The target was a thioredoxin from the TACK group.

Target sequence: MNPDEVGELVRNRDYVVLDCWAPWCAPCHVLGAMLRDLAPKYPEITFARINVQRYPEFQERMEIFGLPTLLAWRKGKLVLRMPGVPDWRTLRSTLDDLVTGE

Starting nanobody binder, numbered sequentially along the chain: QVQLQESGGGLVQAGGSLRLSCAASGTTSSLANMGWYRQAPGKERELVAGIDSGGSTEYADSVKSRFTISRDNAKNTVYLQMNSLKPEDTAVYYCAAITMWYPSKKYWGQGTQVTVSS

Backbone model:
């Protein structure tokens, strides 16, 4: 997705989870696969991906120092920034907390 | 709230070295990003070096190869090793942090003066 499309999702969806990645980033594939496997369990969440190699202005503006980085919005407000690849338990609990408002 | 305490500033001759430390306290949320910013008289505050919780780093072009940022996650402490200091590095250096949850608020230390004499 491009940054404008991300902005549209953020304005129009209750929960948005954005996977920030680049083609050269091997750990990004791991997080992407984890999110793909978990997405069916969270129908409330809109899952999206952005290739920050294509959009370096977005990476700079969001102060993304490394990849992967997971960003999440609740009702248009940025509520989560999580650099790196979490373990399964941490990712599940993080997504649970996002949708319960904690 | 997150509280940040800088230390390690001072006066040093050009070519010398300093090590800044910043300890974070007061939060139950993990810190996603920590970093060092500096502000010289009459200039805007600028990022010097940043580090995220995964260990990835970012540096201003003017300090690459001379400064090294590192992080001790067990102590919630970030360090800035400053080598080959130049008079242009003279500034107040501020520690900053962003929490994992609700990362729109950036927390700041009170700053520590670094003065590099020629």
């Amino acid at each position: 997705m491009n940054p404008d499309e991300v902005g549209e999702l953020v304005r129009n969806r209750d929960y948005v989870v954005l996977d920030c990645w680049a083609p050269w980033c091997a750990p990004c594939h791991v997080l992407g696969a984890m999110l793909r496997d978990l997405a069916p369990k969270y129908p409330e969440i809109t899952f999206a991906r952005i290739n920050v190699q294509r959009y370096p202005e977005f990476q700079e503006r969001m102060e993304i120092f490394g990849l992967p980085t997971l960003l999440a919005w609740r009702k248009g407000k940025l509520v989560l920034r999580m650099p790196g690849v979490p373990d399964w338990r941490t990712l599940r609990s993080t997504l649970d907390d996002l949708v319960t408002g904690e | 709230q997150v509280q940040l305490q800088e230390s390690g500033g001072g006066l040093v001759q050009a070519g010398g070295s300093l090590r800044l430390s910043c300890a974070a306290s007061g939060t139950t949320s993990s810190l996603a990003n920590m970093g060092w910013y500096r502000q010289a008289p009459g200039k805007e505050r600028e990022l010097v070096a940043g580090i995220d919780s995964g260990g990835s780093t970012e540096y201003a072009d003017s300090v690459k190869s001379r400064f090294t940022i590192s992080r001790d996650n067990a102590k919630n402490t970030v360090y800035l090793q400053m080598n080959s200091l130049k008079p242009e590095d003279t500034a107040v250096y501020y520690c900053a942090a962003i929490t994992m949850w609700y990362p729109s608020k950036k927390y700041w230390g009170q700053g520590t003066q670094v003065t590099v004499s020629s």

All structures and effects of mutations described here were computed, not measured.

## Mutant 1: Asn33→Ala/Thr57→Val

In the binder, Asn33 of CDR1 hydrogen-bonded to the backbone of target Glu63 and lay against target Phe65, which Thr57 of CDR2 only grazed. Compared with the starting sequence, the pair produced tighter predicted binding and became the parent sequence. Ala33 lost the hydrogen bond but kept the Phe65 contact, and Val57 remained peripheral. Less polar surroundings may have suited the ring, though neither mutation was tested alone.

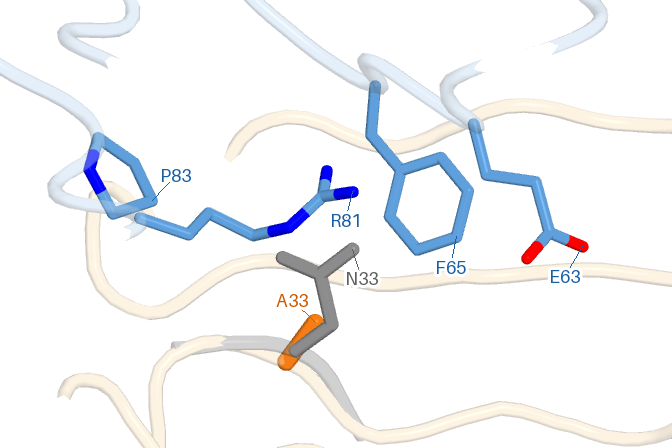
Asn33→Ala near target Glu63, Phe65, Arg81 and Pro83, with the old side chain gray, the new one orange and target residues blue. Throughout, dashed lines are the polar contacts of just the one model drawn; the description keeps to bonds found in a majority of the models.

## Mutant 2: Ser53→Met/Ser56→Ala

In CDR2, Ser53 brushed target Pro83, and Ser56 brushed target Phe65 and Gly66. These mutations were predicted to make the binder neither tighter nor looser, so the parent sequence stayed. Met53 settled against target Met82 and Pro83 and Ala56 remained marginal, while binder Ala33 lost its Phe65 contact, perhaps offsetting any gain.

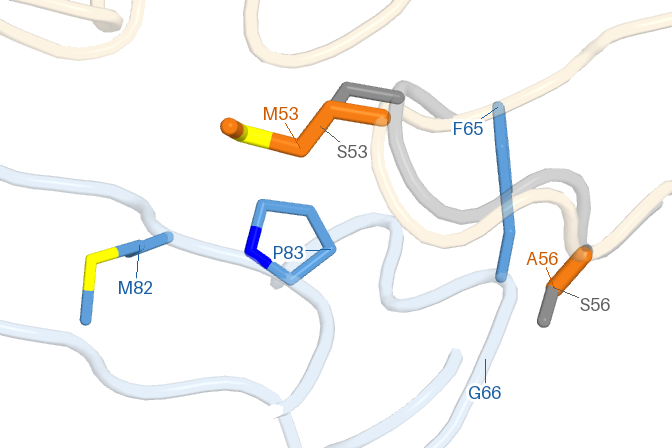
Ser53→Met/Ser56→Ala with target Phe65, Gly66, Met82 and Pro83.

## Mutant 3: Ser56→Pro/Pro103→Ile

Binder Ser56 sat at the interface edge, whereas Pro103 of CDR3 rested on the target strand from Leu78 to Arg81. With both replaced, predicted binding went down sharply from the parent sequence. No reliable pose emerged. Proline restricts the backbone, so adding one to CDR2 or removing one from CDR3 could have distorted either loop.

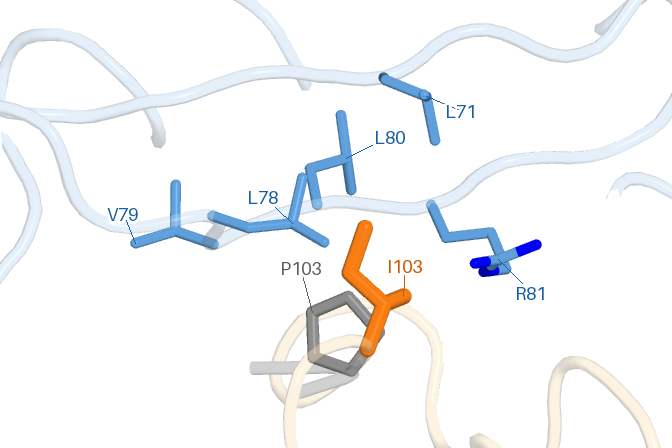
Pro103→Ile laid onto the parent pose, with target Leu71 and Leu78 to Arg81.

## Mutant 4: Ser56→Tyr/Ser104→Ala

Binder Ser56 skimmed target Phe65 and Gly66, and Ser104 of CDR3 skimmed target Leu78. In the prediction, this mutant looked like a much worse binder than the parent sequence, which was kept. Tyr56 reached Phe65, Ala104 made no steady contact, and the binder shifted. Its Tyr102 gained contacts with target Leu78, Leu80 and Arg81, but its Ala33 and Asp52 left Phe65 and its Ala32 left Arg81. The bulky tyrosine may have pushed it out of position.

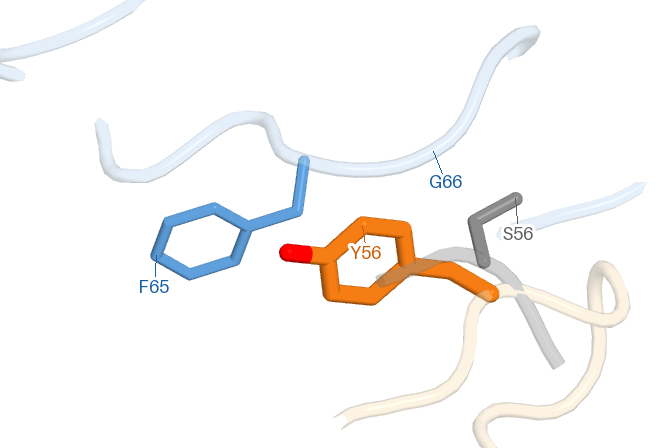
Ser56→Tyr beside target Phe65 and Gly66.

## Mutant 5: Trp101→Val/Tyr102→Trp

In CDR3, Trp101 lay across target Val79, Leu80, Thr94, Asp97 and Leu98. Tyr102 hydrogen-bonded to target Arg74 and met Val79 through both packing and a backbone hydrogen bond. Replacing them produced far looser predicted binding, and the mutant was dropped. Its placement was uncertain, but valine probably could not cover the indole's patch, and tryptophan lacked tyrosine's hydroxyl.

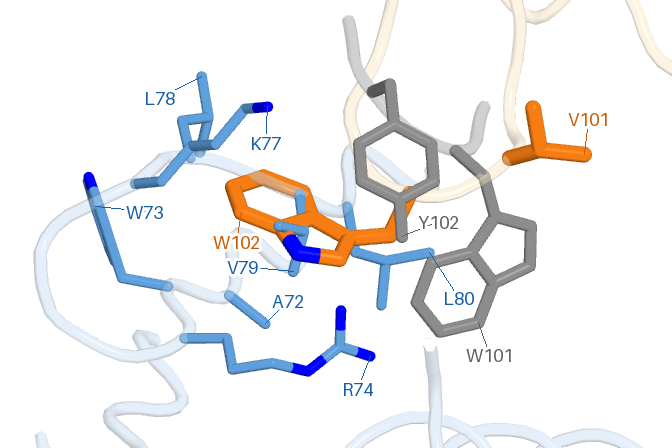
Trp101→Val/Tyr102→Trp laid onto the parent pose, with target Ala72 to Arg74 and Lys77 to Leu80.

## Mutant 6: Gly50→Thr

Gly50 of CDR2 made only glancing contact with target Phe65. Threonine here likely made the binder much looser than the parent sequence, by prediction, and was not kept. The model could not place the mutant with confidence. Glycine's lack of a side chain may have left room for the target's ring, which a branched residue would crowd.

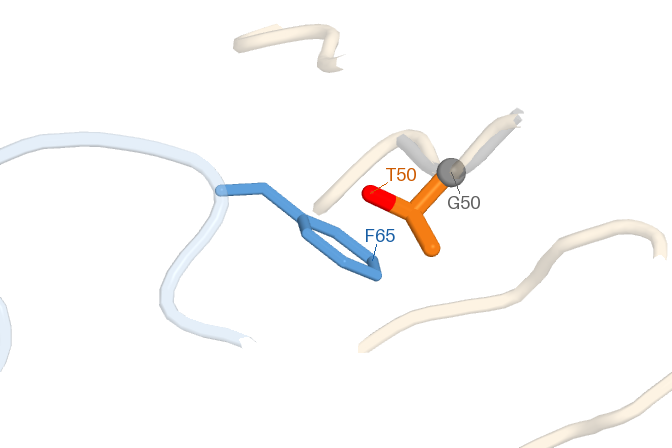
Gly50→Thr laid onto the parent pose, beside target Phe65.

## Mutant 7: Pro103→Gly/Ser104→Thr

Binder Pro103 covered target Leu78 to Arg81, with Ser104 just reaching Leu78. When both were mutated, computed binding fell steeply, leaving the parent sequence in place. No dependable complex resulted. Glycine removed both a packing surface and a backbone restraint, a plausible cause, although Thr104 could have contributed.

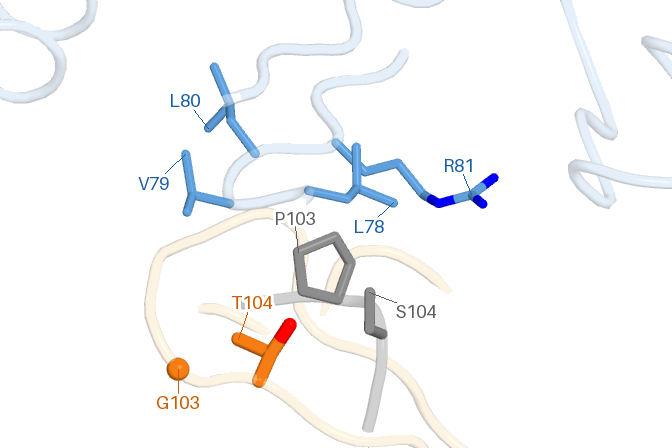
Pro103→Gly/Ser104→Thr laid onto the parent pose, with target Leu78 to Arg81.

## Mutant 8: Trp101→Ile

Binder Trp101 spanned target strand residues Val79 and Leu80 and helix residues Thr94, Asp97 and Leu98. The isoleucine mutant looked like a far worse binder than the parent sequence in the model and was discarded. It had no trustworthy pose. This single mutation suggested that hydrophobicity was not enough, and that the site needed the broad, flat indole.

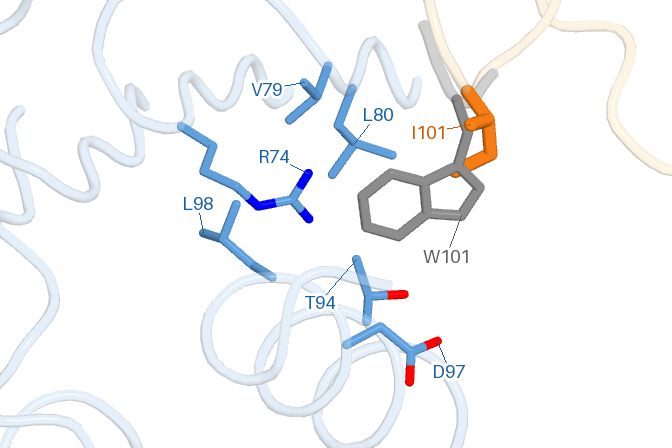
Trp101→Ile with target Arg74, Val79, Leu80, Thr94, Asp97 and Leu98.

## Mutant 9: Glu58→Phe

Glu58 of CDR2 leaned on target Phe65. Phenylalanine here produced much tighter predicted binding, and this mutant became the parent sequence. Phe58 kept that contact, and binder framework residue Leu47 gained one with target Glu63. A nonpolar side chain was probably a better neighbor for the ring than a carboxylate, which is costly to strip of water.

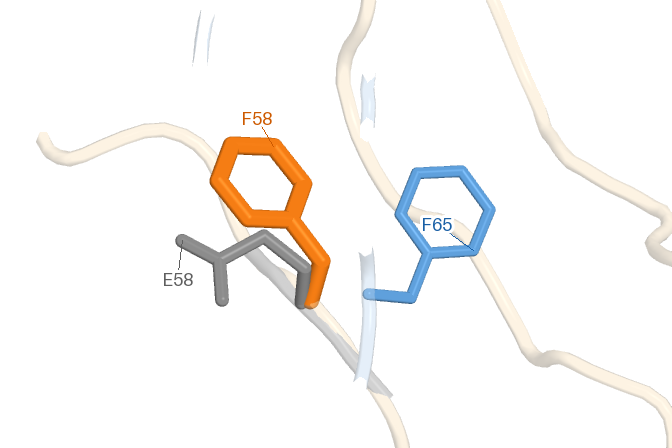
Glu58→Phe beside target Phe65.

## Mutant 10: Asp52→Thr/Tyr102→Leu

Asp52 of CDR2 touched target Phe65 and Pro83 and hydrogen-bonded to the target's Gly66 backbone, while binder Tyr102 held target Arg74 and Val79. The pair was predicted to make the binder far looser than the new parent sequence and was set aside. The pose moved, and Thr52 retained only Pro83. Leu102 lay along target Leu78 to Leu80, keeping the backbone bond but not the Arg74 bond. Binder Tyr37 also lost its hydrogen bond to target Glu63. Extra nonpolar contact apparently could not replace these polar anchors.

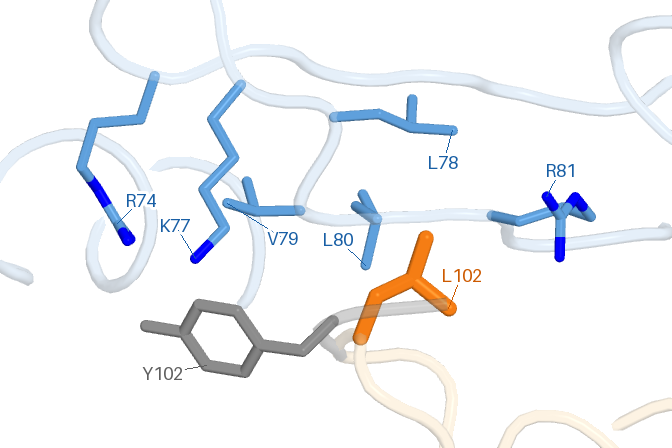
Tyr102→Leu with target Arg74 and Lys77 to Arg81.

## Mutant 11: Ala32→Trp/Lys106→His

Ala32 of CDR1 nestled against target Arg81 and Pro83, and Lys106 of CDR3 formed a salt bridge with target Glu63. With these mutations, predicted binding dropped greatly, so the parent sequence stood. The binder's position was unresolved. Tryptophan may have been too large, and the shorter, mostly neutral histidine was unlikely to preserve the salt bridge.

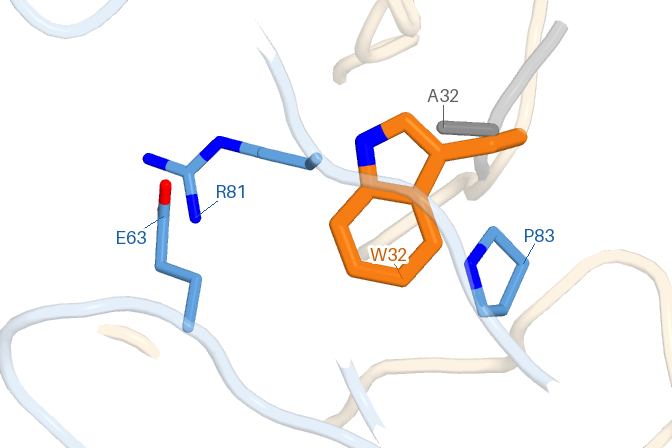
Ala32→Trp near target Glu63, Arg81 and Pro83.

## Mutant 12: Trp101→Glu/Tyr102→Ile

Binder Trp101 bridged the target's strand and helix, and Tyr102 bonded to target Arg74 and Val79. This mutant looked like a much worse binder than the parent sequence by prediction and was not carried forward. No convincing pose was found. Glutamate would have put a charge on a largely hydrophobic patch beside target Asp97, while isoleucine offered no hydroxyl for Arg74.

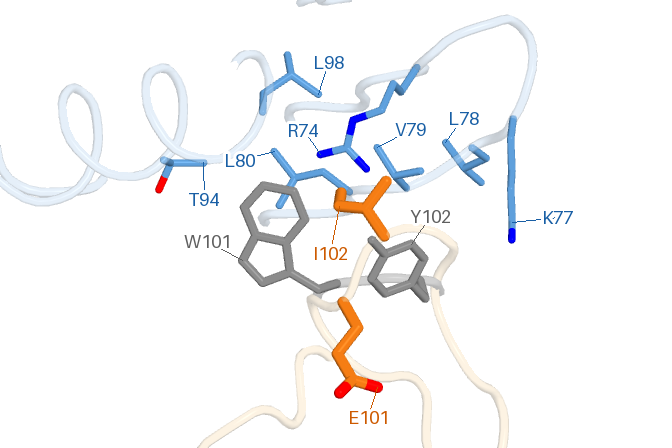
Trp101→Glu/Tyr102→Ile laid onto the parent pose, with target Arg74, Lys77 to Leu80, Thr94 and Leu98.

## Mutant 13: Met100→Gly

Met100 of CDR3 lay on target Leu80 and Met82, and its backbone hydrogen-bonded to that of target Arg81. Glycine produced far looser predicted binding, and the parent sequence was retained. The complex could not be modelled reliably. Losing the side chain probably uncovered the hydrophobic surface and loosened the backbone that paired with the strand.

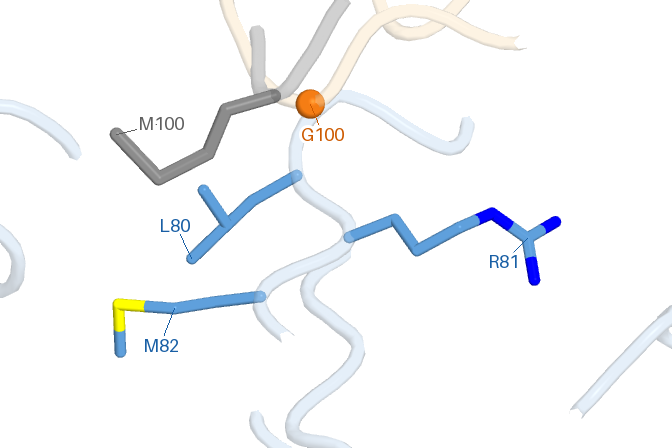
Met100→Gly with target Leu80, Arg81 and Met82.

## Mutant 14: Ser53→Arg/Ile98→Glu

Binder Ser53 lightly touched target Pro83, as Ile98 of CDR3 did target Arg81. The mutations were expected to make the binder much looser than the parent sequence and were dropped. Arg53 lay against Pro83, and Glu98 formed a salt bridge with Arg81 but also sat near target Glu63. Binder Ala32, Ala33 and Leu47 each lost a contact. Repulsion between the glutamates may have outweighed the bridge, though Arg53 could have shared the cost.

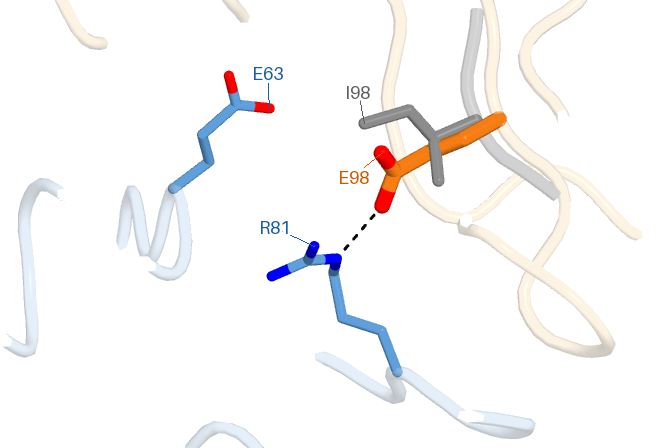
Ile98→Glu with target Glu63 and Arg81.

## Mutant 15: Pro103→Thr/Ser104→Ala

Binder Pro103 sat along target Leu78 to Arg81, and Ser104 grazed Leu78. When this pair was applied, modelled binding went down, and the parent sequence stayed. Thr103 gained a hydrogen bond to Arg81 but lost target Val79, while Ala104 remained marginal. Binder Tyr102 lost its bond to target Arg74, and binder Asp52 left target Phe65. All three mutants lacking Pro103 were consistent with proline shaping the loop, although each carried a second mutation.

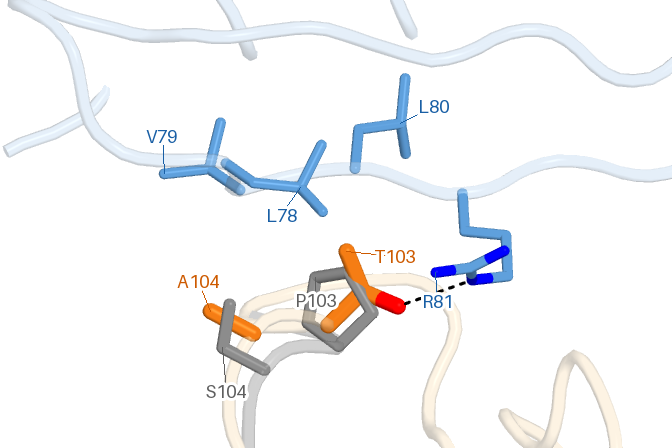
Pro103→Thr/Ser104→Ala with target Leu78 to Arg81.

## Mutant 16: Ala32→Ile/Tyr102→Arg

Binder Ala32 contacted target Arg81 and Pro83, while Tyr102 engaged target Arg74 and Val79. The mutant looked like a worse binder than the parent sequence in the prediction and was not adopted. Ile32 kept both contacts, but Arg102 lost both hydrogen bonds and scarcely reached Val79. That made position 102 the likelier cause, perhaps through repulsion from Arg74.

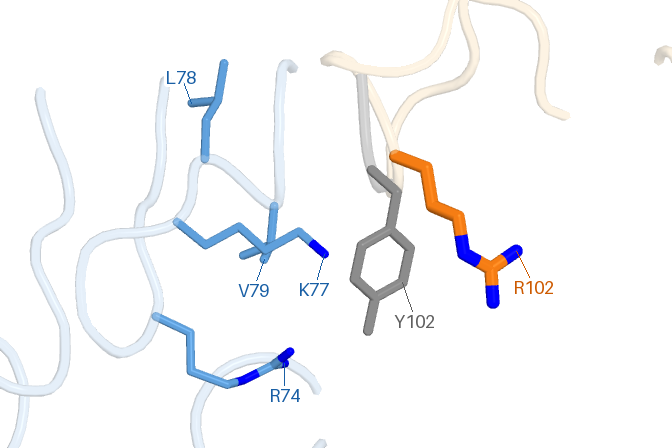
Tyr102→Arg with target Arg74 and Lys77 to Val79.

## Mutant 17: Ser56→Gly/Phe58→Met

Binder Ser56 skirted target Phe65, Gly66 and Leu67, and Phe58 rested on Phe65. Together the mutations produced tighter predicted binding than the parent sequence and were kept. Met58 contacted target Gln59 as well as Phe65, and Gly56 stayed peripheral. Binder Val57 gained a backbone hydrogen bond with Phe65, while binder Leu47 lost target Glu63. Glycine's flexibility or methionine's adaptable chain may have let CDR2 settle closer.

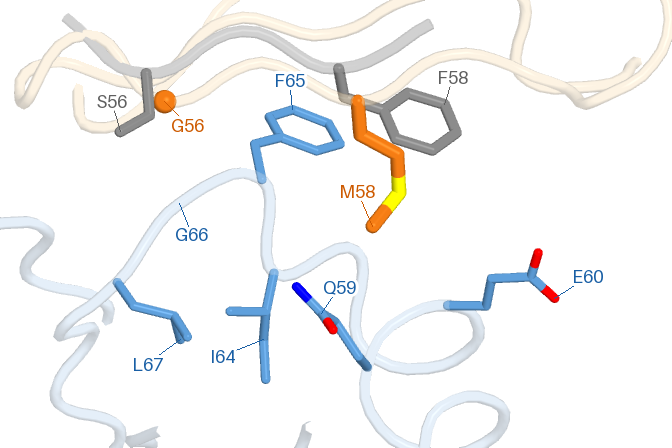
Ser56→Gly/Phe58→Met with target Gln59, Glu60 and Ile64 to Leu67.

## What this target wanted

Mutant 17 was the best overall, carrying Asn33→Ala/Ser56→Gly/Thr57→Val/Glu58→Met. It had a confidently modelled interface and much tighter predicted binding than the start.

Final sequence: QVQLQESGGGLVQAGGSLRLSCAASGTTSSLAAMGWYRQAPGKERELVAGIDSGGGVMYADSVKSRFTISRDNAKNTVYLQMNSLKPEDTAVYYCAAITMWYPSKKYWGQGTQVTVSS

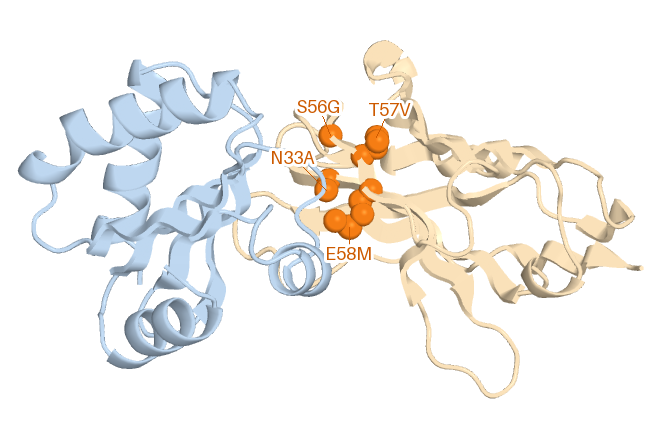
The final complex, with the target pale blue, the binder pale orange and side chains that differ from the start as orange spheres.

Along the target's Leu78 to Met82 strand, the predictions favored leaving CDR3 intact. Binder Met100 supplied hydrophobic packing and backbone pairing, and Trp101 a broad ring reaching the helix, and single mutations at both were very costly. Paired mutations also supported keeping Tyr102, with its hydrogen bond to target Arg74, and the rigid Pro103.

The gains came around target Phe65, where the predictions favored a nonpolar Phe or Met at binder position 58 and glycine at 50. With less certainty, they favored small residues at 33 and 56 and valine at 57. The best design also kept binder Ala32 against target Arg81 and Pro83, binder Asp52 bonded to the target's Gly66 backbone, and binder Tyr37 and Lys106 on target Glu63.

The predictions argued against shrinking the CDR3 anchors, adding bulk at binder positions 32, 50 or 56, and placing like charges near target Glu63 or Arg74. New contacts did not pay when established ones were lost.